Reading mutations at an antibody interface with a DUF2442 protein

The target is a DUF2442 domain-containing protein from Spirosoma, or possibly one domain of it: MSPEPVSISELPVLANVWIDDSRVHFDLEDGRSVAWPLSWSVILTNATPEQRQRFSFSAYHVFWDELDEIIGIKNVLYPPTRLTSKQERLAT

The starting binder is an antibody Fv: VH: QVQLVQSGAEVKKPGASVKVSCKASGYTFTRSDINWMRQAPGQGLEWMGWIYPLVGNTTYADKFQGRVTFTLDTSISTAYMELSRLRSDDTAVYYCARTLQYYEVLGGGLDIWGQGTLVTVSS VL: DVVMTQSPLSLPVTLGQPASISCRSSQSLLYDEGDSLLHWYLQKPGQSPQLLIYLASNRFSGVPDRFSGSGSGTDFTLKISRVEAEDVGVYYCMQSRKLPHTFGQGTKLEIK

Predicted complex (target, then binder):
């Protein structure tokens, strides 16, 4: 029987989320702030400003259920080496 | 040891309200959502919504919007679910559960569940 | 709401034989290219549900390796390679991709 894994580090949880005309902003529990350009999401780019403001968030995810968009803080902080498929598709 | 301990069974009349507590221990209460589910006799599980303790924001499933309220007392690591205007079809076992906290499983399932609280609504 | 459909709803199995449970969602549960936000639970008689599999295929800590999950997007399978008496109960799939989160109807596994 193995013990429960010991985490070397934990991802910070969301303390606040806010959106301006160009970016989604993630304020984190540890005091850091990260911003994602809206252009990285086709869904958010094509949404109205009012639609972008209709979101909810949990410890690790932001949900735009009206838009069927979800952004997880894990991928914002630790993007895959080959960018997300959304980003790659947008770039082509 | 990580656990969620709920308040005891309740018997209520139609039209009343019930408030179920869910006390967390063994982990950092503010870092995980508390989800509320119910299970009517002989039926499956139904998600009612969640509360995020660090911020206090809530999401309610549309079916319960306007009748359910989630609250917190963070000083004692406790979440509460209050359901008002009870009907006989609100008879169910009510569960709290936390969202899995491990780094590798962000967006994972509900890893720790309370023992359940039976609420019986009858005339 | 995302509708989760399990099959079968009743699953009698002989001890030591394999079992397989299907879960289908009305919408894709993909979060990214590799992860589907689909989880499996077992509710043993008289107990709270317990997590078995998270993110479609990851066994939760302490879950025996006879349990495995597979699938992506909309079609998912839970397999038990050799059913034991302690595996009796109701199995639920749950999606966490969209709000509200939703469960399948449950599959009751019984020893015949």
């Amino acid at each position: 029987m193995s013990p429960e894994p010991v985490s070397i580090s934990e991802l910070p949880v969301l303390a606040n989320v806010w959106i301006d005309d160009s970016r989604v902003h993630f304020d984190l529990e540890d005091g850091r702030s990260v911003a994602w350009p809206l252009s990285w999401s086709v869904i958010l780019t094509n949404a109205t400003p009012e639609q972008r403001q209709r979101f909810s968030f949990s410890a690790y995810h932001v949900f735009w259920d009206e838009l069927d968009e979800i952004i997880g803080i894990k991928n914002v902080l630790y993007p895959p080496t080959r960018l997300t498929s959304k980003q790659e598709r947008l770039a082509t | 040891q990580v656990q969620l301990v709920q308040s005891g069974a309740e018997v209520k009349k139609p039209g009343a309200s019930v408030k179920v507590s869910c006390k967390a221990s063994g982990y950092t209460f503010t870092r995980s959502d508390i989800n509320w589910m119910r299970q009517a006799p002989g039926q499956g599980l139904e998600w009612m919504g969640w509360i995020y303790p660090l911020v206090g924001n809530t999401t309610y499933a549309d079916k319960f919007q306007g009748r359910v309220t989630f609250t917190l007392d963070t000083s004692i690591s406790t979440a509460y679910m209050e359901l008002s205007r009870l009907r006989s079809d609100d008879t169910a076992v009510y569960y709290c559960a936390r969202t899995l906290q491990y780094y590798e499983v962000l967006g994972g399932g509900l890893d720790i569940w309370g023992q359940g609280t039976l609420v019986t609504v009858s005339s | 709401d995302v509708v989760m459909t399990q099959s079968p709803l009743s699953l009698p199995v002989t001890l030591g034989q394999p079992a397989s449970i299907s879960c289908r969602s009305s919408q894709s549960l993909l979060y990214d290219e590799g992860d589907s936000l689909l989880h499996w639970y077992l509710q043993k008689p008289g107990q709270s549900p317990q997590l078995l599999i998270y993110l479609a295929s990851n066994r939760f800590s302490g879950v025996p390796d006879r349990f495995s999950g597979s699938g992506s997007g909309t079609d998912f399978t839970l397999k038990i390679s050799r059913v034991e008496a302690e595996d009796v109960g109701v199995y639920y799939c749950m999606q966490s991709r969209k709000l509200p989160h939703t469960f399948g109807q449950g599959t009751k596994l019984e020893i015949k």

Residues are numbered sequentially along each chain, without an antibody numbering scheme. Every structure and effect described here is computed, and none is measured.

The heavy chain sits against target L11, V13 to A15, E29 and the loop from F57 to A59, and also reaches F63 and K74. The light chain meets target strand residues H61, F63, I70 and G72, along with N75 and the acidic D65 and D68. Each candidate is made from, and compared with, the parent sequence, meaning the best design so far.

The first candidate carries heavy-chain D33H in CDR-H1, where the aspartate rests against target S58. The predicted binding verdict is a worsening, so the mutation is dropped. Histidine still meets S58, but contacts shift elsewhere: heavy-chain L106 moves from target K74 to H61, and light-chain Y31 trades its hydrogen bond with target N75 for one with H61. The ring may fit this loop poorly, or the lost charge may matter.

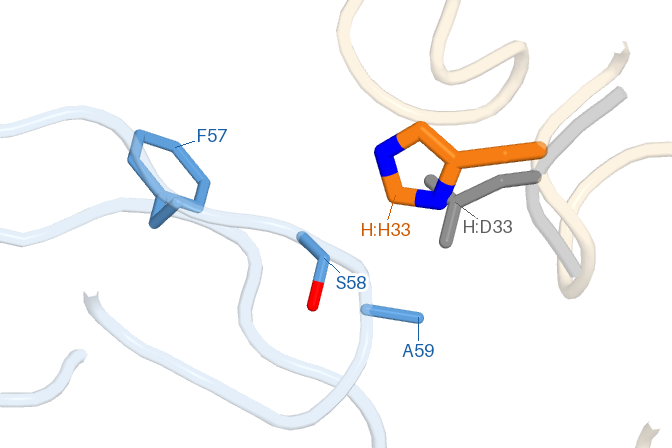
Heavy-chain D33H beside target F57, S58 and A59, with the old side chain gray, the new one orange and target residues blue. Only one of the repeated predictions is pictured each time, with dashes for its possible hydrogen bonds; the text counts only contacts that most of the models share.

Heavy-chain Y103F removes the hydroxyl from a CDR-H3 tyrosine that leans on target L11. The mutant is predicted to bind about as well as the parent sequence, which stays in place. Phenylalanine keeps L11 and adds target Y78, while heavy-chain L106 picks up target I73. The hydroxyl seems dispensable at this hydrophobic contact.

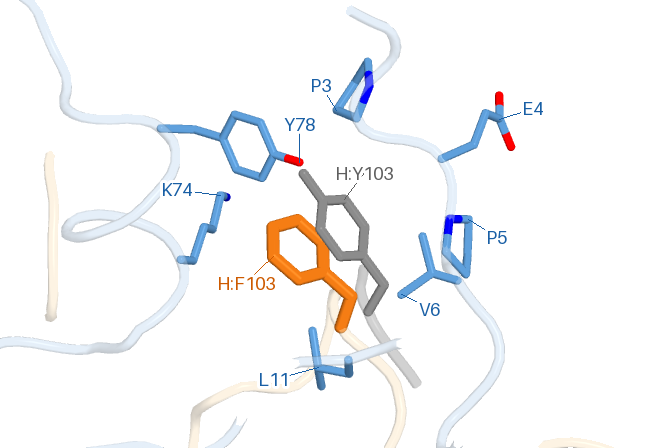
Heavy-chain Y103F with target residues including V6, L11, K74 and Y78.

The next candidate combines heavy-chain D33N with light-chain R97T and K98N. Heavy-chain D33 touches target S58. In CDR-L3, R97 and K98 both form salt bridges with target D68; R97 also lies against target I70, and K98 hydrogen-bonds to the target D65 backbone. Predicted affinity is greatly diminished, and the candidate is discarded. No reliable bound arrangement emerges. Removing both positive charges opposite an acidic patch is a plausible cause, but D33N could also contribute.

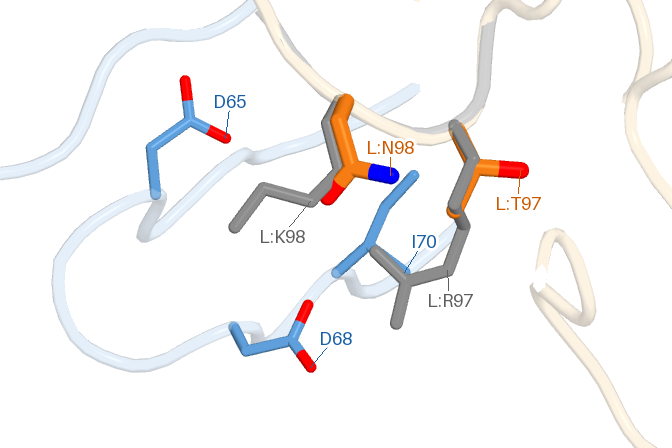
Light-chain R97T and K98N, laid onto the parent's pose, near target D65, D68 and I70.

Heavy-chain E104D shortens a CDR-H3 residue that has no persistent contact with the target. The variant is expected to keep roughly the affinity of the parent sequence and is not adopted. Aspartate makes no lasting contact either, so a change that preserves the charge probably goes unnoticed.

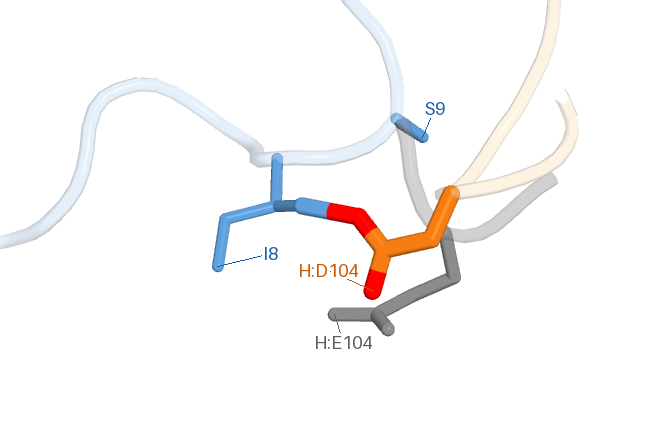
Heavy-chain E104D with target I8 and S9.

Light-chain R97S replaces the arginine that pairs with target D68 and touches I70. The computed verdict is steady binding, and the parent sequence stands. Serine gives up those contacts and hydrogen-bonds to target K86, while the backbone of light-chain Y31 bonds to target R89. These gains may compensate, and light-chain K98 is still available to balance the charge of D68.

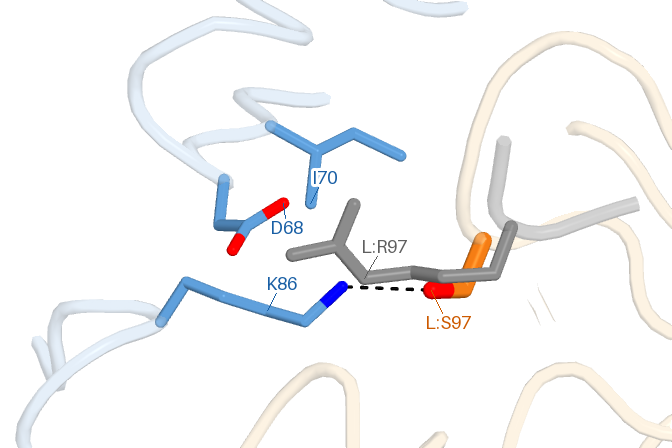
Light-chain R97S with target D68, I70 and K86.

Light-chain L99T alters a CDR-L3 leucine that lies against target F63 and D65 and bonds to D65 through its own backbone. In the prediction, this mutant should bind much as the parent sequence does, so leucine stays. Threonine loses the packing but keeps the backbone bond and adds a side-chain hydrogen bond to D65. The polar gain may offset the nonpolar loss.

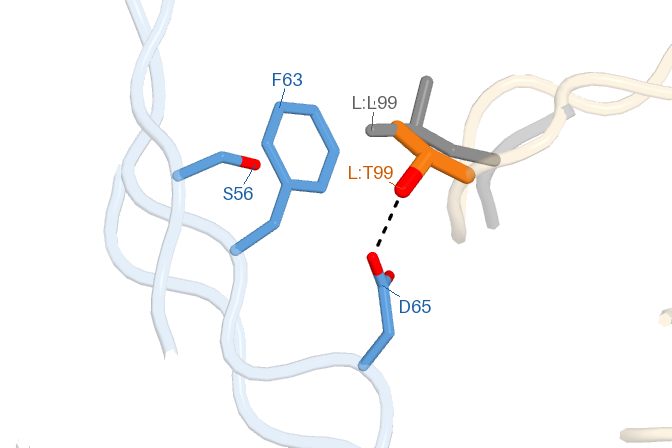
Light-chain L99T with target S56, F63 and D65.

Heavy-chain D33Y, Y52I and Y102A come together. D33 touches target S58, and Y102 has no regular partner. Y52, in CDR-H2, nestles among target L14, F57, S58 and A59 and hydrogen-bonds to the L14 backbone. Modelled affinity falls far below that of the parent sequence, and the set is rejected. The antibody cannot be placed on the target with confidence. Isoleucine lacks the ring and hydroxyl of Y52, and tyrosine at 33 may crowd the same target loop, but the effects cannot be separated.

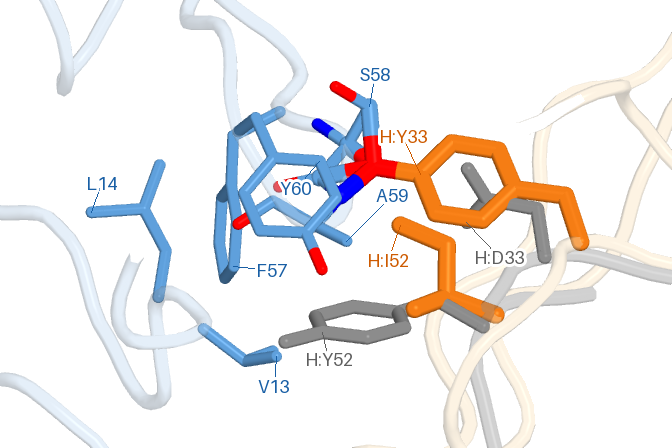
Heavy-chain Y52I and D33Y with target V13, L14 and F57 to Y60.

Light-chain L99H puts histidine in place of the leucine that contacts target F63 and D65. The variant is predicted to hold about the same affinity and is not carried forward. Histidine preserves the packing and backbone bond and adds a hydrogen bond to D65, while heavy-chain W50 shifts from target F63 to F57. Together with the threonine result, this suggests a tolerant position, perhaps because its backbone bond needs no particular side chain.

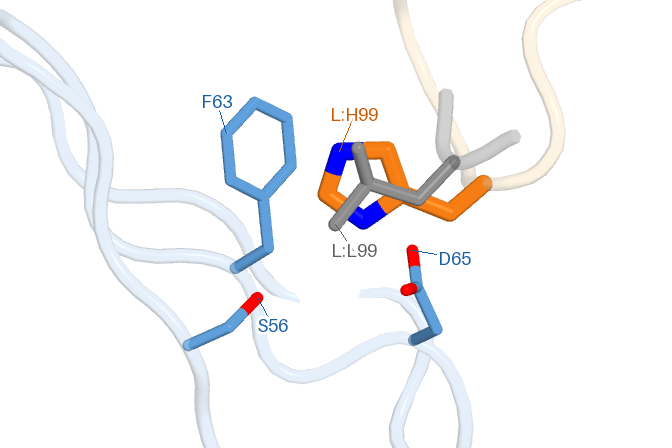
Light-chain L99H with target S56, F63 and D65.

Heavy-chain R31G removes a CDR-H1 arginine that forms a salt bridge with target E29, lies against V13 and hydrogen-bonds to the L11 backbone. The modelled verdict is weaker binding, so arginine is kept. Glycine only grazes target V13, A59 and Y60. The likely cost is the loss of a long side chain that supplies charge, packing and hydrogen bonding at once.

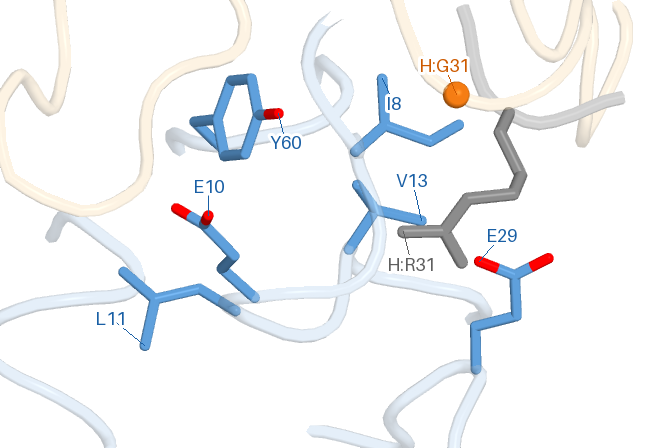
Heavy-chain R31G with target residues including L11, V13, E29 and Y60.

Another candidate joins heavy-chain L54S and Y103M to light-chain Y31R. L54 touches target A15 and E29, and Y103 touches target L11. Y31, in CDR-L1, covers target H61, I70, G72 and N75, with hydrogen bonds to N75 and the G72 backbone. The mutant is predicted to bind far less avidly than the parent sequence and is set aside. Its placement is too uncertain to read contacts from. Exchanging the flat Y31 ring for a flexible, charged side chain may be costly, though either heavy-chain mutation could share the blame.

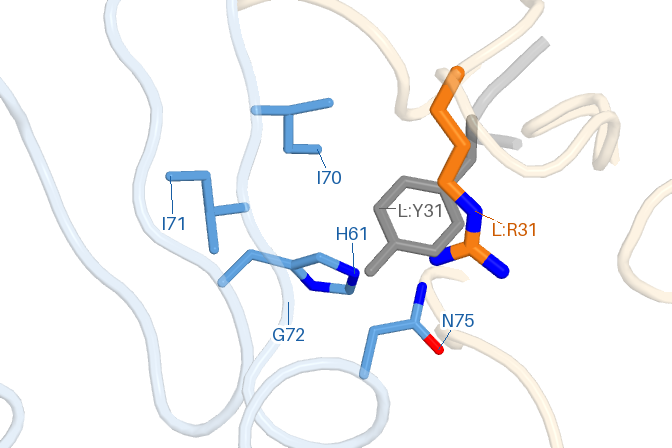
Light-chain Y31R with target H61, I70, I71, G72 and N75.

Light-chain L37F enlarges a CDR-L1 residue that just brushes target I70. Predicted affinity is retained, and the parent sequence is unchanged. Phenylalanine settles against target H61 and I70, while light-chain Y31 loses its packing against target G72. The new contact may simply balance the lost one.

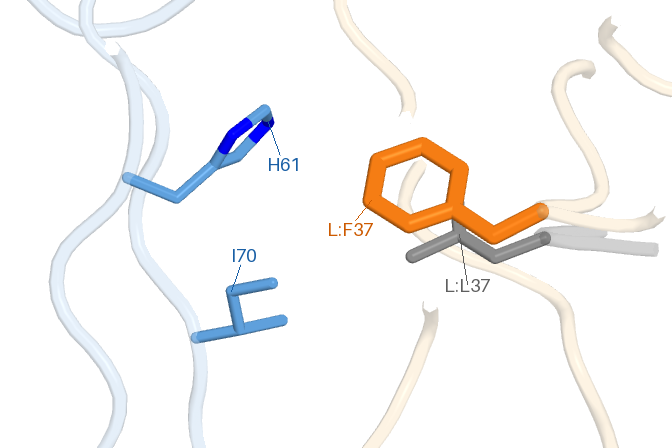
Light-chain L37F with target H61 and I70.

Heavy-chain R31V, L54F and Y103V change each heavy-chain CDR. R31 engages target L11, V13 and E29, L54 meets target A15 and E29, and Y103 meets target L11. The variant is expected to lose affinity and is not kept. V31 holds on to V13 alone, F54 adds V13 to the leucine's contacts, and V103 leaves L11 for target V6 and K74. Losing the arginine's polar bonds would fit the R31G result, although this combination does not isolate it.

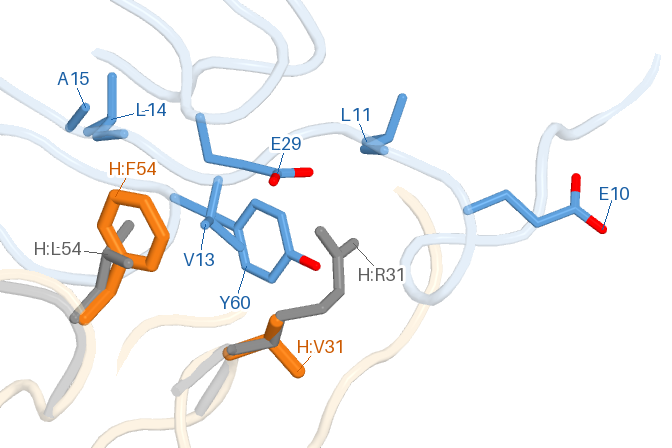
Heavy-chain R31V and L54F with target residues including L11, V13, A15 and E29.

Heavy-chain R31H and Y103L are paired with light-chain R97N. In the parent sequence, R31 contacts target L11, V13 and E29, Y103 contacts target L11, and R97 contacts target D68 and I70. Computed affinity is diminished, so these mutations are left behind. H31 touches V13 and E29 without the salt bridge or backbone hydrogen bond, and L103 and N97 only skim the target. Since serine was tolerated at light-chain 97 alone, the missing heavy-chain arginine is again a suspect, as is the missing ring at 103.

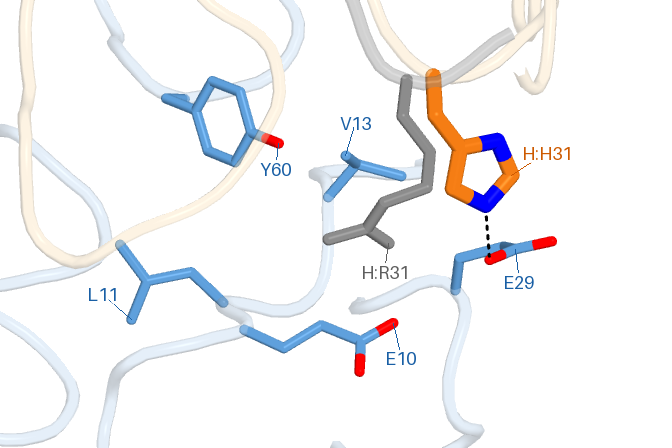
Heavy-chain R31H with target E10, L11, V13, E29 and Y60.

Light-chain D32F replaces a CDR-L1 aspartate in faint contact with target N75. The predicted verdict is essentially unchanged binding, and aspartate remains. The ring lies against target W36 and N75, and light-chain Y31 gains target I71. The contacts do not explain why this extra packing brings no benefit.

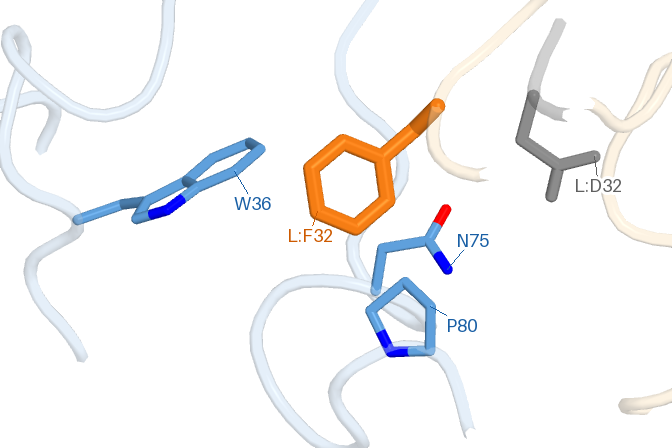
Light-chain D32F with target W36, N75 and P80.

Light-chain Y31F takes the hydroxyl from the tyrosine that covers target H61, I70, G72 and N75 and hydrogen-bonds to G72 and N75. The mutant is expected to bind about as avidly as the parent sequence, which is retained. Phenylalanine loses the hydrogen bonds but keeps all the packing, suggesting that the ring does most of the work.

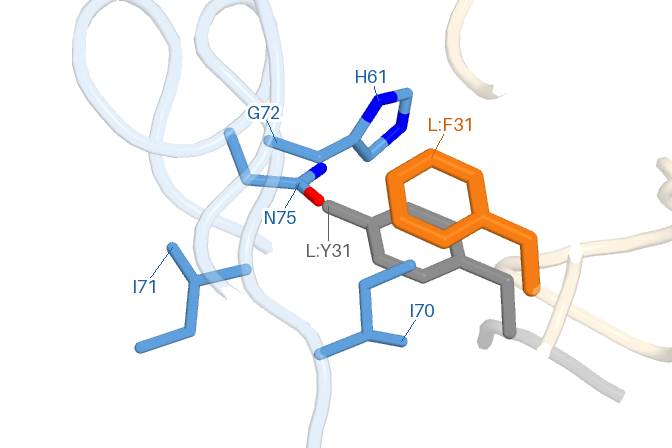
Light-chain Y31F with target H61, I70, I71, G72 and N75.

Heavy-chain D33E lengthens the acidic side chain beside target S58 by a methylene group. Predicted affinity is greatly improved, and this candidate becomes the parent sequence. Glutamate still rests against S58 and now hydrogen-bonds to the backbone of target A59. The extra reach probably lets the carboxylate accept a bond from a backbone amide, which neither aspartate nor histidine achieves here. With no other mutation present, the gain belongs to D33E.

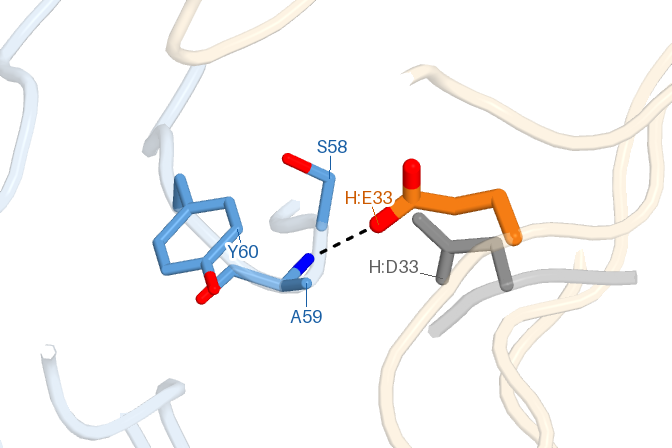
Heavy-chain D33E with target S58, A59 and Y60.

On this background, a candidate adds heavy-chain L54Y and Q101S and light-chain L99S. L54 contacts target A15 and E29, Q101 lightly brushes target I8, and L99 touches target F63 while its backbone bonds to target D65. The variant is predicted to keep about the affinity of the parent sequence and is not adopted. Y54 adds target V13, S101 meets target Y60, and heavy-chain E33 gains a hydrogen bond to target S58. However, S99 scarcely reaches D65, and light-chain K98 loses its bond to the D65 backbone. Heavy-chain gains may be cancelling light-chain losses, and the backbone bond at 99 evidently does not survive in every variant.

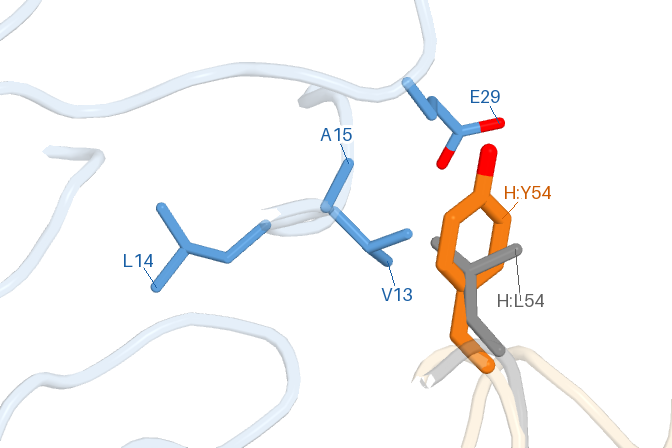
Heavy-chain L54Y with target V13, L14, A15 and E29.

Heavy-chain L54Y is also tried with heavy-chain Y102D and G107S. L54 lies against target A15 and E29, Y102 grazes target I8, and G107 has no stable contact. The computed verdict is improved binding, and all three mutations enter the parent sequence. Y54 again spans target V13, A15 and E29, whereas D102 and S107 make no lasting contact. The broader ring is a plausible contributor, but it is never tested alone, and the CDR-H3 mutations could act indirectly through loop shape.

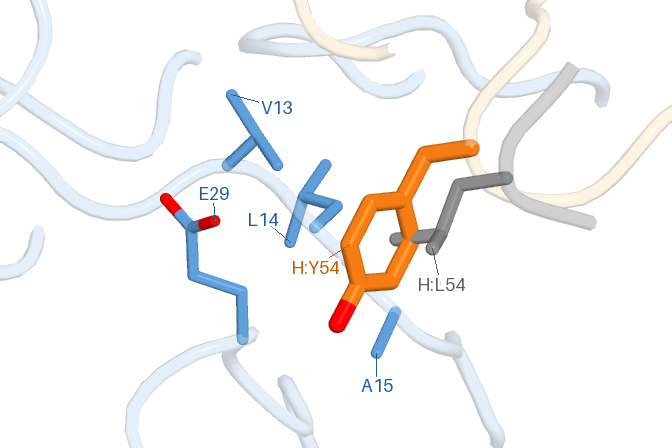
Heavy-chain L54Y beside target V13, L14, A15 and E29.

The best design overall carries heavy-chain D33E, L54Y, Y102D and G107S with the original light chain, and is predicted to bind far better than the starting antibody: VH: QVQLVQSGAEVKKPGASVKVSCKASGYTFTRSEINWMRQAPGQGLEWMGWIYPYVGNTTYADKFQGRVTFTLDTSISTAYMELSRLRSDDTAVYYCARTLQDYEVLSGGLDIWGQGTLVTVSS VL: DVVMTQSPLSLPVTLGQPASISCRSSQSLLYDEGDSLLHWYLQKPGQSPQLLIYLASNRFSGVPDRFSGSGSGTDFTLKISRVEAEDVGVYYCMQSRKLPHTFGQGTKLEIK

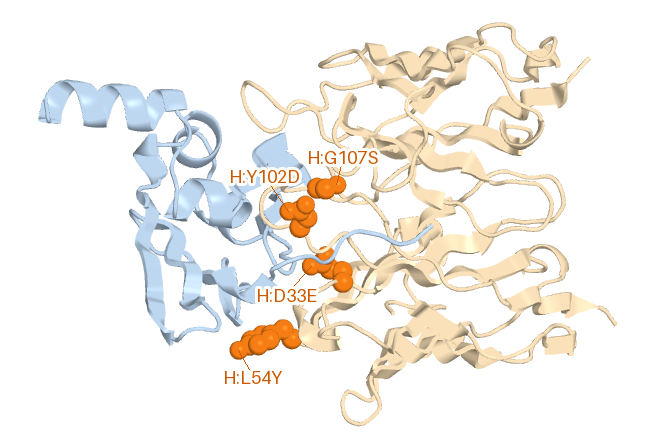
The whole final complex, with the target pale blue, the binder pale orange and side chains that differ from the start as orange spheres.

Against this target, the predictions most clearly favor glutamate at heavy-chain 33, where it reaches the backbone of target A59. They also favor arginine at heavy-chain 31, pairing with target E29 and bonding to the backbone of I8 and L11; every candidate that replaces it fares worse. Heavy-chain W50 and Y52 supply aromatic packing around target S58, with V55 and N57 holding target F57, although none is tested alone. Tyrosine at heavy-chain 54 is favored in company with D102 and S107, and either tyrosine or phenylalanine suits heavy-chain 103 against target L11.

On the light chain, the predictions support an aromatic ring at 31 over target H61 and I70, and some positive charge at 97 or 98 facing target D65 and D68. Light-chain 99 accepts leucine, threonine or histidine, while phenylalanine at 32 or 37 adds contact without a predicted gain. They argue against histidine at heavy-chain 33 and, with less certainty about the individual culprit, against combinations that remove the ring of heavy-chain Y52, the ring of light-chain Y31, or both basic residues of CDR-L3.